Fitting a helical minibinder to a DUF3253 domain

The site on this bacterial DUF3253 domain-containing protein posed a mixed chemical problem. A helix displaying tryptophan, alanine and leucine lay among loops and strands bearing arginine and lysine, so a binder had to accommodate nonpolar surface and positive charge side by side. The starting design was a helical minibinder of 94 residues.

Target sequence: MPDDKIEIENINTPGRAGRVNRGKYLAMRDALLAVLPDRAPGLTVADAKQALLPRLPEELFPGGSTAGWWLKAVQLDLEAKGRIRRAALKPLHLYRVAD

Starting binder sequence: QGEEEEQRNYIIIMLGMLLEALDEVEEVFSEDEVENAFESLDRLIERVEDYSSEAASILRSAKSQFRRAARSGSIAMVRAIKRALRRLKRRLAQ

Structure prediction before any mutation:
Amino acid sequence: MPDDKIEIENINTPGRAGRVNRGKYLAMRDALLAVLPDRAPGLTVADAKQALLPRLPEELFPGGSTAGWWLKAVQLDLEAKGRIRRAALKPLHLYRVAD
Amino acid sequence: QGEEEEQRNYIIIMLGMLLEALDEVEEVFSEDEVENAFESLDRLIERVEDYSSEAASILRSAKSQFRRAARSGSIAMVRAIKRALRRLKRRLAQ
């Protein structure tokens, strides 16, 4: 049976992995990667959240509930994996690592 | 033993997420950032309640302090909360 959890890392907690709901993680990951530019400085976290909300499945994120938490979980995991980076601006900006 | 290690790793990951949420409150003291930090606190408290009563107590105190910080807009109080949470994270990571 497929595992209903997925491992996440955190760029600020190297060497450790946690497990979270696979469906919610993947939906947020796909939404975030779809909206982030592929070059610096990218989008603020707030702008990325606003842009990705309409991409989230309603059944998994009713009314956008918990999106802030899941965005942070996915952000820190993707940063640990080198798929996105932060630009050192105030407020924080995020962008995808280009292929 | 593997189950307890997995549980501890998850808690440490969630503490890291909470610390990042508090960093964002320091930079942009807005309703959205404050709400995100409260959600992170609540999820963490719920997860640690049966794991460590000491950690749960520290987190409940941090939540109470954060409620006051949010009402006053106090960056200094947010920084103090972060220091306490970093100490907790280090202890759990030992």

All structures and binding effects described here were computed, and none should be taken as an experimental finding. Each round mutated the best design so far and was judged against it.

Round 1 tested S40G in the binder's second helix, where serine grazed target W69. The binder bearing it was predicted to engage the target less tightly than the starting design did. Glycine kept the same marginal contact, so the interface offered no explanation, although glycine can destabilize a helix.

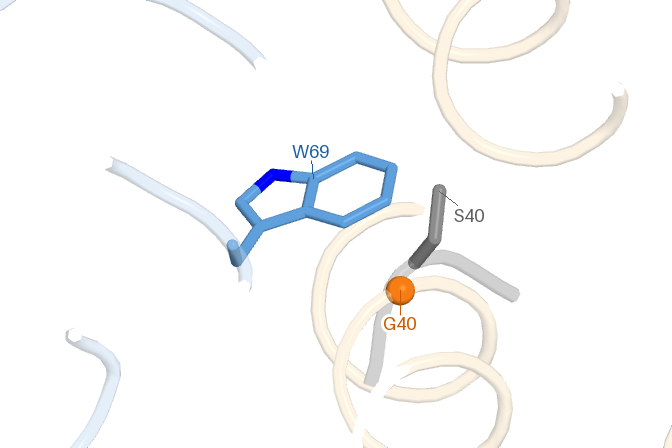
S40G near target W69, with the old side chain gray, the new one orange and target residues blue. These views use one predicted model apiece and draw its polar contacts as dashes; the text counts only contacts that most of the models share.

Round 2 introduced E6K+E20Q in the first helix. E6 had formed a salt bridge with target R19, while E20 had paired with target R86, hydrogen-bonded to N12 and leaned on L76. The predicted effect on binding was severely detrimental, and the binder could not be placed reliably. Losing acidic partners for the arginines was a plausible cause, but the mutations could not be separated.

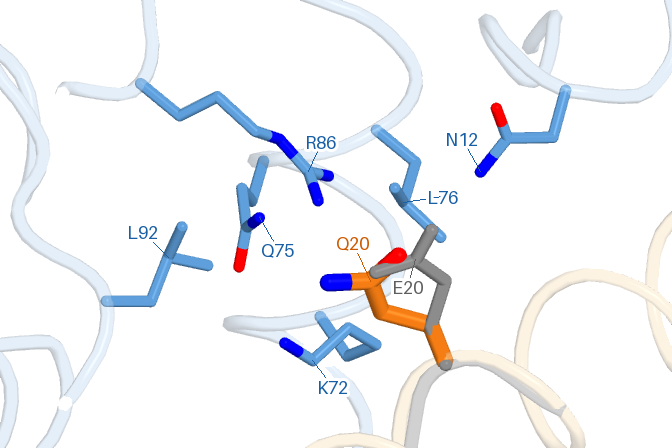
E20Q, overlaid on the earlier pose, with target N12, L76 and R86.

Round 3 combined E27L+R43F. In the first helix, E27 had hydrogen-bonded to the backbone of target L92; in the second, R43 had rested against target W69. As modeled, the pair appeared to impair binding greatly, leaving no dependable binding geometry. Both replacements traded charge for hydrophobic bulk, and either could have been responsible.

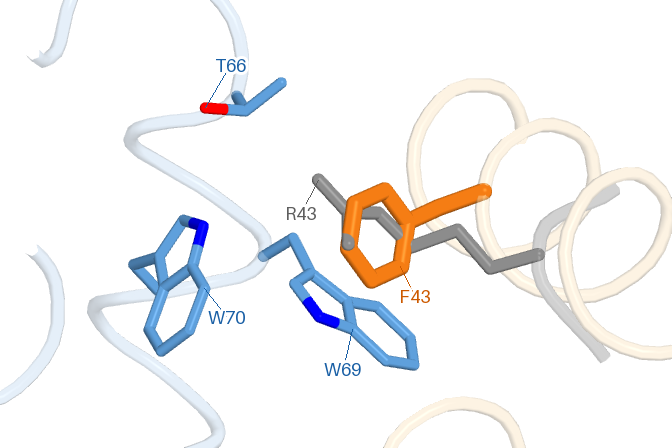
R43F with target T66, W69 and W70.

Round 4 made N9D in the first helix, where asparagine lay against target R16 and hydrogen-bonded to it. With N9D in place, the target was predicted to be engaged better, and the mutation was kept. Aspartate preserved the packing and formed a salt bridge with R16. It probably helped by supplying a complementary charge with almost no change of shape.

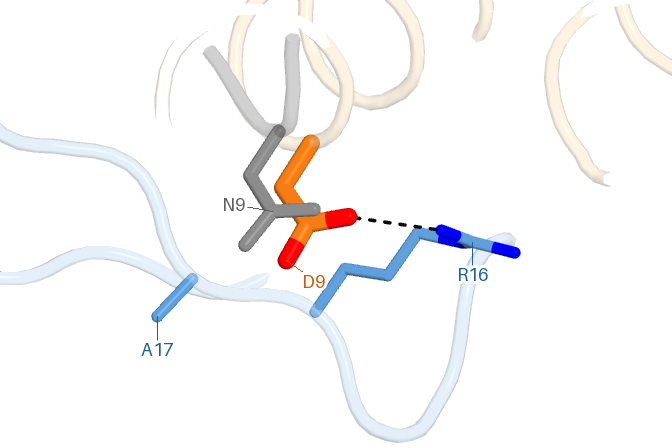
N9D with target R16 and A17.

Round 5 examined A21L, at a first-helix alanine that had no persistent contact with the target. The resulting binder was expected to engage the target more tightly than the best design so far, and A21L was carried forward. Leucine reached target K72. Lysine has a hydrocarbon stem beneath its charged tip, and covering that stem likely outweighed the loss of binder E27's hydrogen bond to target L92.

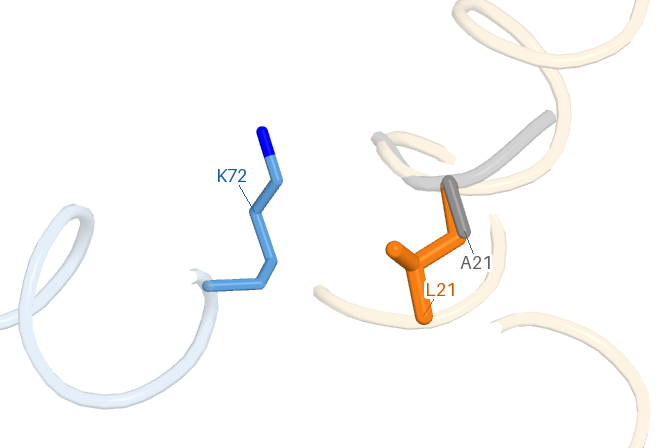
A21L beside target K72.

Round 6 tried E24W, replacing a first-helix glutamate that formed a salt bridge with target K72. The computed effect on binding was strongly detrimental. No trustworthy arrangement of the complex emerged. Tryptophan removed the charge pairing and may also have been too large for the space.

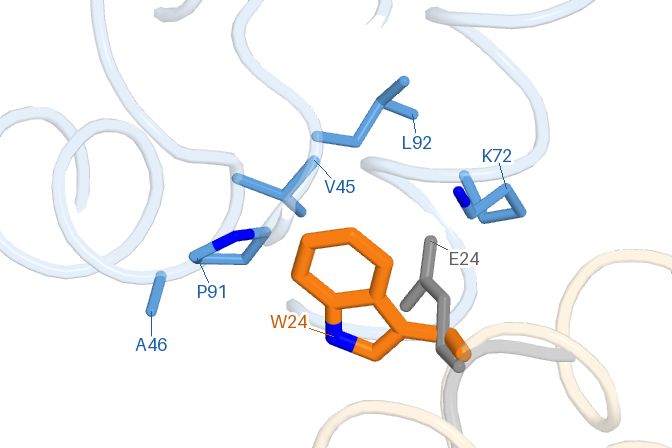
E24W, overlaid on the earlier pose, with target V45, K72 and L92.

Round 7 replaced the same partner of target K72 through E24F. In the model, this appeared to impair binding severely, and the binder again lacked a reliable placement. The smaller ring was no remedy, suggesting that the position needed negative charge, a slender side chain, or both.

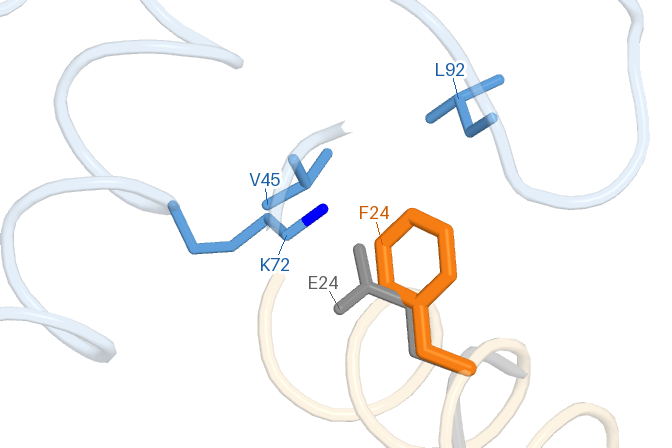
E24F, overlaid on the earlier pose, with target V45, K72 and L92.

Round 8 made M17I in the middle of the first helix, where methionine nestled among target W69, K72, A73 and L76. With isoleucine there, predicted engagement was better, and M17I joined N9D and A21L. The same target residues were contacted, while binder E6 regained its salt bridge with target R19. The branched, less flexible side chain may have filled this nonpolar patch at a smaller cost in conformational freedom.

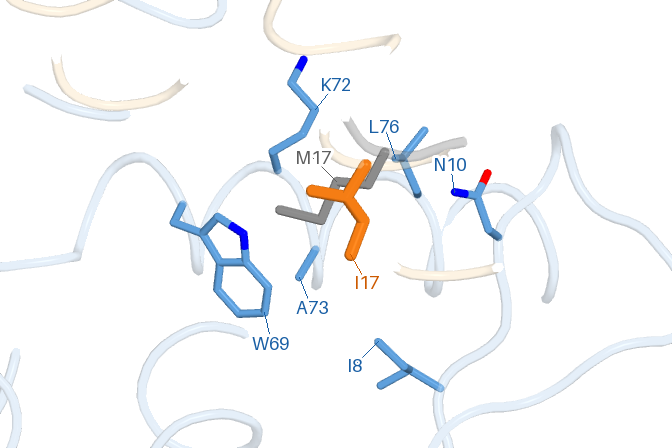
M17I with target W69, K72, A73 and L76.

Round 9 tested N36S in the second helix, where asparagine sat against target G68. This binder was predicted to engage the target about as tightly as the best design so far, and the mutation was not adopted. Serine also reached G68, so that contact apparently did not require an amide.

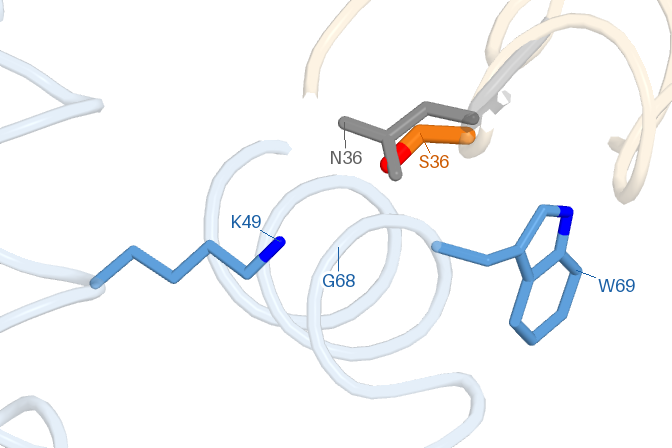
N36S with target K49, G68 and W69.

Round 10 introduced R43M alone, at the arginine lying against target W69. Its predicted effect on binding was detrimental. Methionine still touched W69, but binder E39 lost its contact with that ring and binder D9 its packing against target R16. These losses may have outweighed new polar contacts with target K49.

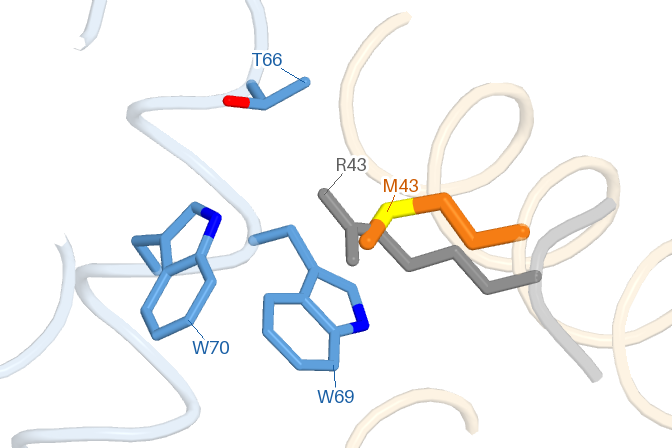
R43M with target T66, W69 and W70.

Round 11 examined M14Y, at a first-helix methionine that only brushed target W69. The modeled substitution appeared to impair binding. Tyrosine made contact with target V20 and W69, but binder R47 now lay near the like charge of target K5. Repulsion or crowding may have cancelled the benefit of the added contact.

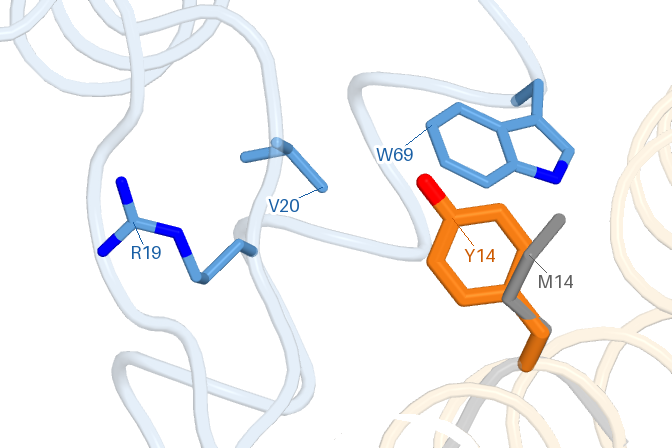
M14Y with target R19, V20 and W69.

Round 12 returned to the arginine against target W69 with R43D. With aspartate in place, the target was predicted to be engaged worse than by the best design so far. The new residue had no lasting target contact, and binder E39 also left W69. Aspartate was probably too short to cover the ring.

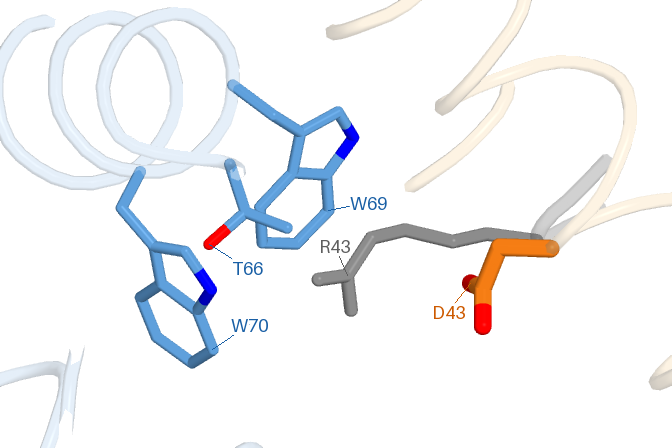
R43D with target T66, W69 and W70.

Round 13 tried A93S in the fourth helix, where the alanine's backbone hydrogen-bonded to target R16. The binder bearing serine was expected to hold the target about as tightly as before, and alanine was retained. The bond persisted, as was reasonable for a main-chain interaction and a small side-chain change.

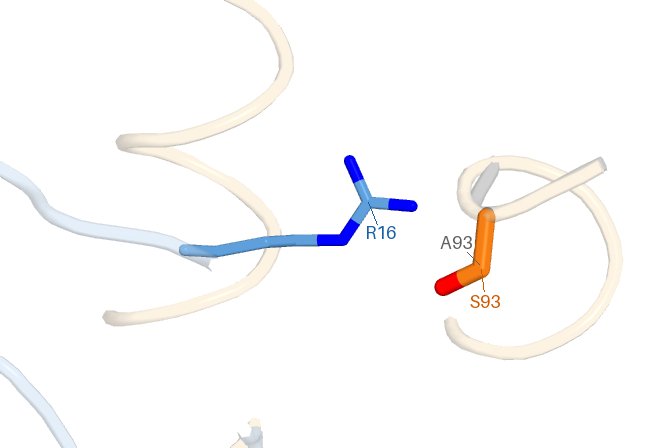
A93S beside target R16.

Round 14 combined I17Q+A93Y, altering both the isoleucine among target W69, K72, A73 and L76 and the alanine bonded to target R16. The computed effect on binding was highly detrimental. Glutamine kept those neighbors and hydrogen-bonded to the W69 backbone, while tyrosine lay against R16 without the backbone bond. Binder E6 and Y10 also lost target R19. Burying a polar amide may have been costly, but neither mutation was tested alone.

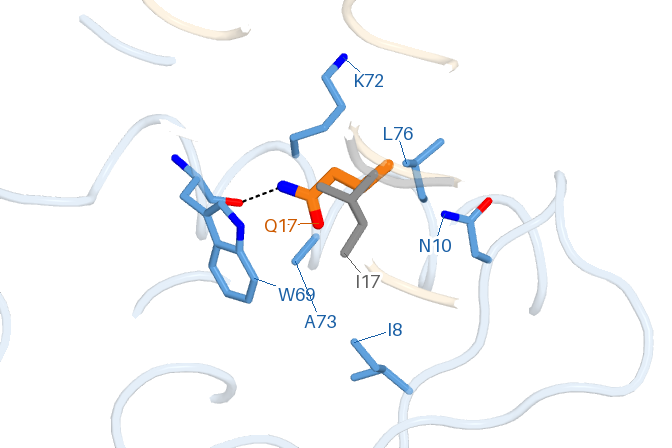
I17Q with target W69, K72, A73 and L76.

Round 15 shortened the isoleucine in that same nonpolar patch through I17V. In the model, this appeared to leave binding essentially unaffected, and isoleucine stayed. Valine lost target W69 but retained K72, A73 and L76, suggesting that a compact branched side chain could suffice without reaching the tryptophan.

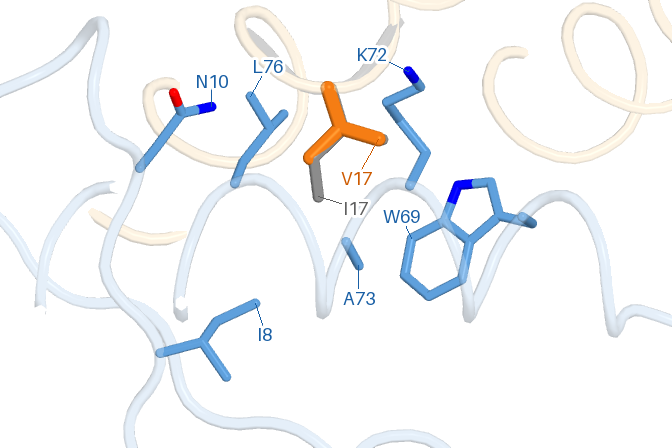
I17V with target W69, K72, A73 and L76.

Round 16 introduced M14K+E27H in the first helix. M14 had grazed target W69, and E27 had only skimmed target K90 and P91. With both in place, predicted engagement was far worse, and no credible placement was found. Such light contacts did not explain the result, though both mutations made the binder more positive opposite a basic site.

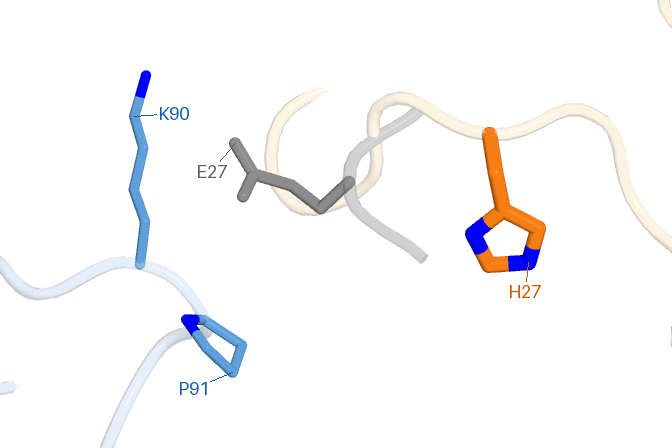
E27H, overlaid on the earlier pose, with target K90 and P91.

Round 17 made E24D at the glutamate paired with target K72. This binder was predicted to engage the target about as tightly as the best design so far, which therefore kept its glutamate. Aspartate maintained the salt bridge. Together with the aromatic substitutions, this suggested that an acid mattered here more than its exact length.

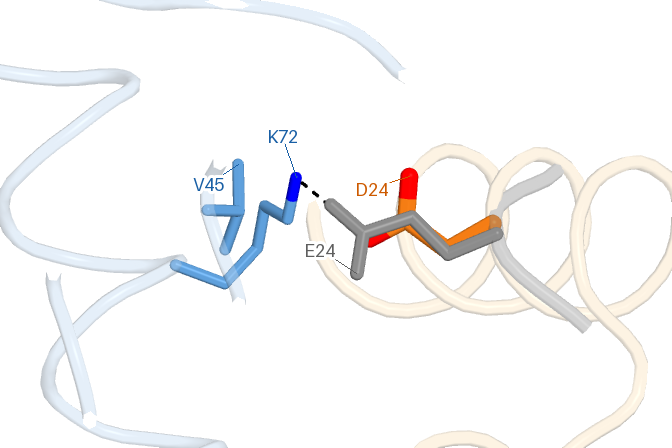
E24D with target V45 and K72.

Round 18 combined Y10L+S40G. Y10, in the first helix, had lain across target G18 and R19, and S40 by then hydrogen-bonded to target W69. The predicted effect on binding was favorable, and both mutations were kept. Leucine touched only G18, glycine scarcely reached W69, and binder D32 regained a salt bridge with target K49. S40G alone had been unfavorable in the starting design, but the background had since changed, so neither mutation could be given the credit.

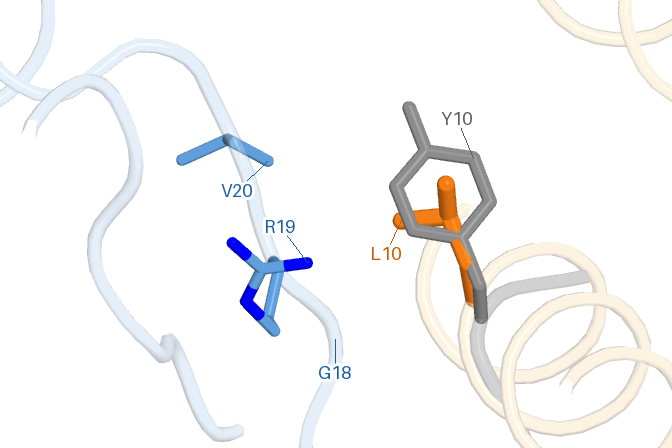
Y10L with target G18, R19 and V20.

Round 19 applied R43M to this updated design, in which the arginine still rested on target W69. As modeled, it appeared to leave binding about unchanged, and it was not adopted. Methionine contacted target T66 and W69, and binder E39 exchanged its W69 contact for a hydrogen bond to the T66 backbone. The difference from round 10 suggested that the cost of this mutation depended on its surroundings.

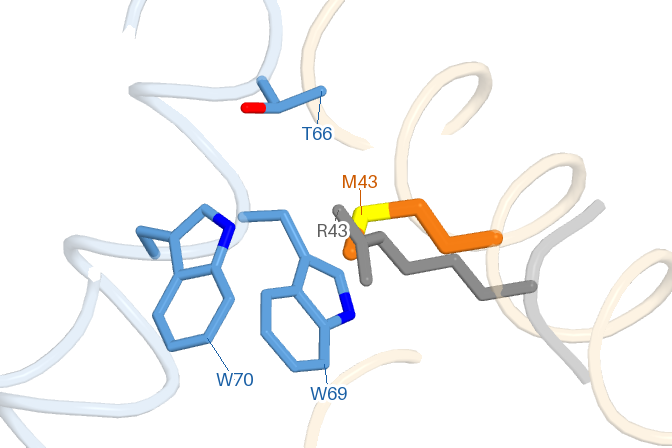
R43M with target T66, W69 and W70.

The best design overall came from round 18 and carried N9D+Y10L+M17I+A21L+S40G. It was predicted to bind far better than the starting design, with a confidently modeled interface.

Final binder sequence: QGEEEEQRDLIIIMLGILLELLDEVEEVFSEDEVENAFEGLDRLIERVEDYSSEAASILRSAKSQFRRAARSGSIAMVRAIKRALRRLKRRLAQ

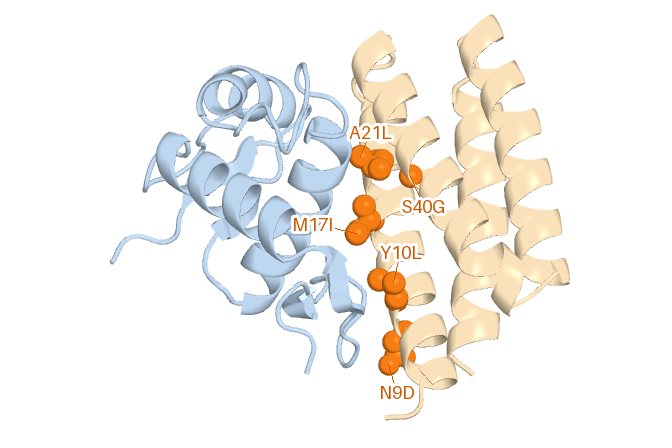
The final complex, with the target pale blue, the binder pale orange and side chains that differ from the start as orange spheres.

For this target, the predictions favored a first helix that placed acids and aliphatic side chains in close alternation. Binder position 9 did better with aspartate against target R16, and position 24 accepted either acid against target K72. Binder E20 paired with target R86, although its contribution was never isolated. Between the charges, position 17 suited isoleucine or valine in the patch around target A73 and L76, leucine at 21 covered target K72, and I13 lay against the target's stretch from I8 to A17. In the second helix, position 43 favored a side chain long enough to reach target W69, with arginine the most dependable. Leucine at 10 and glycine at 40 were favored only as a pair.

The predictions argued against aromatic rings at binder positions 14 and 24 and against aspartate at 43. More tentatively, since the evidence came from paired mutations, they discouraged a polar residue at 17 and the removal of acids facing the target's basic residues.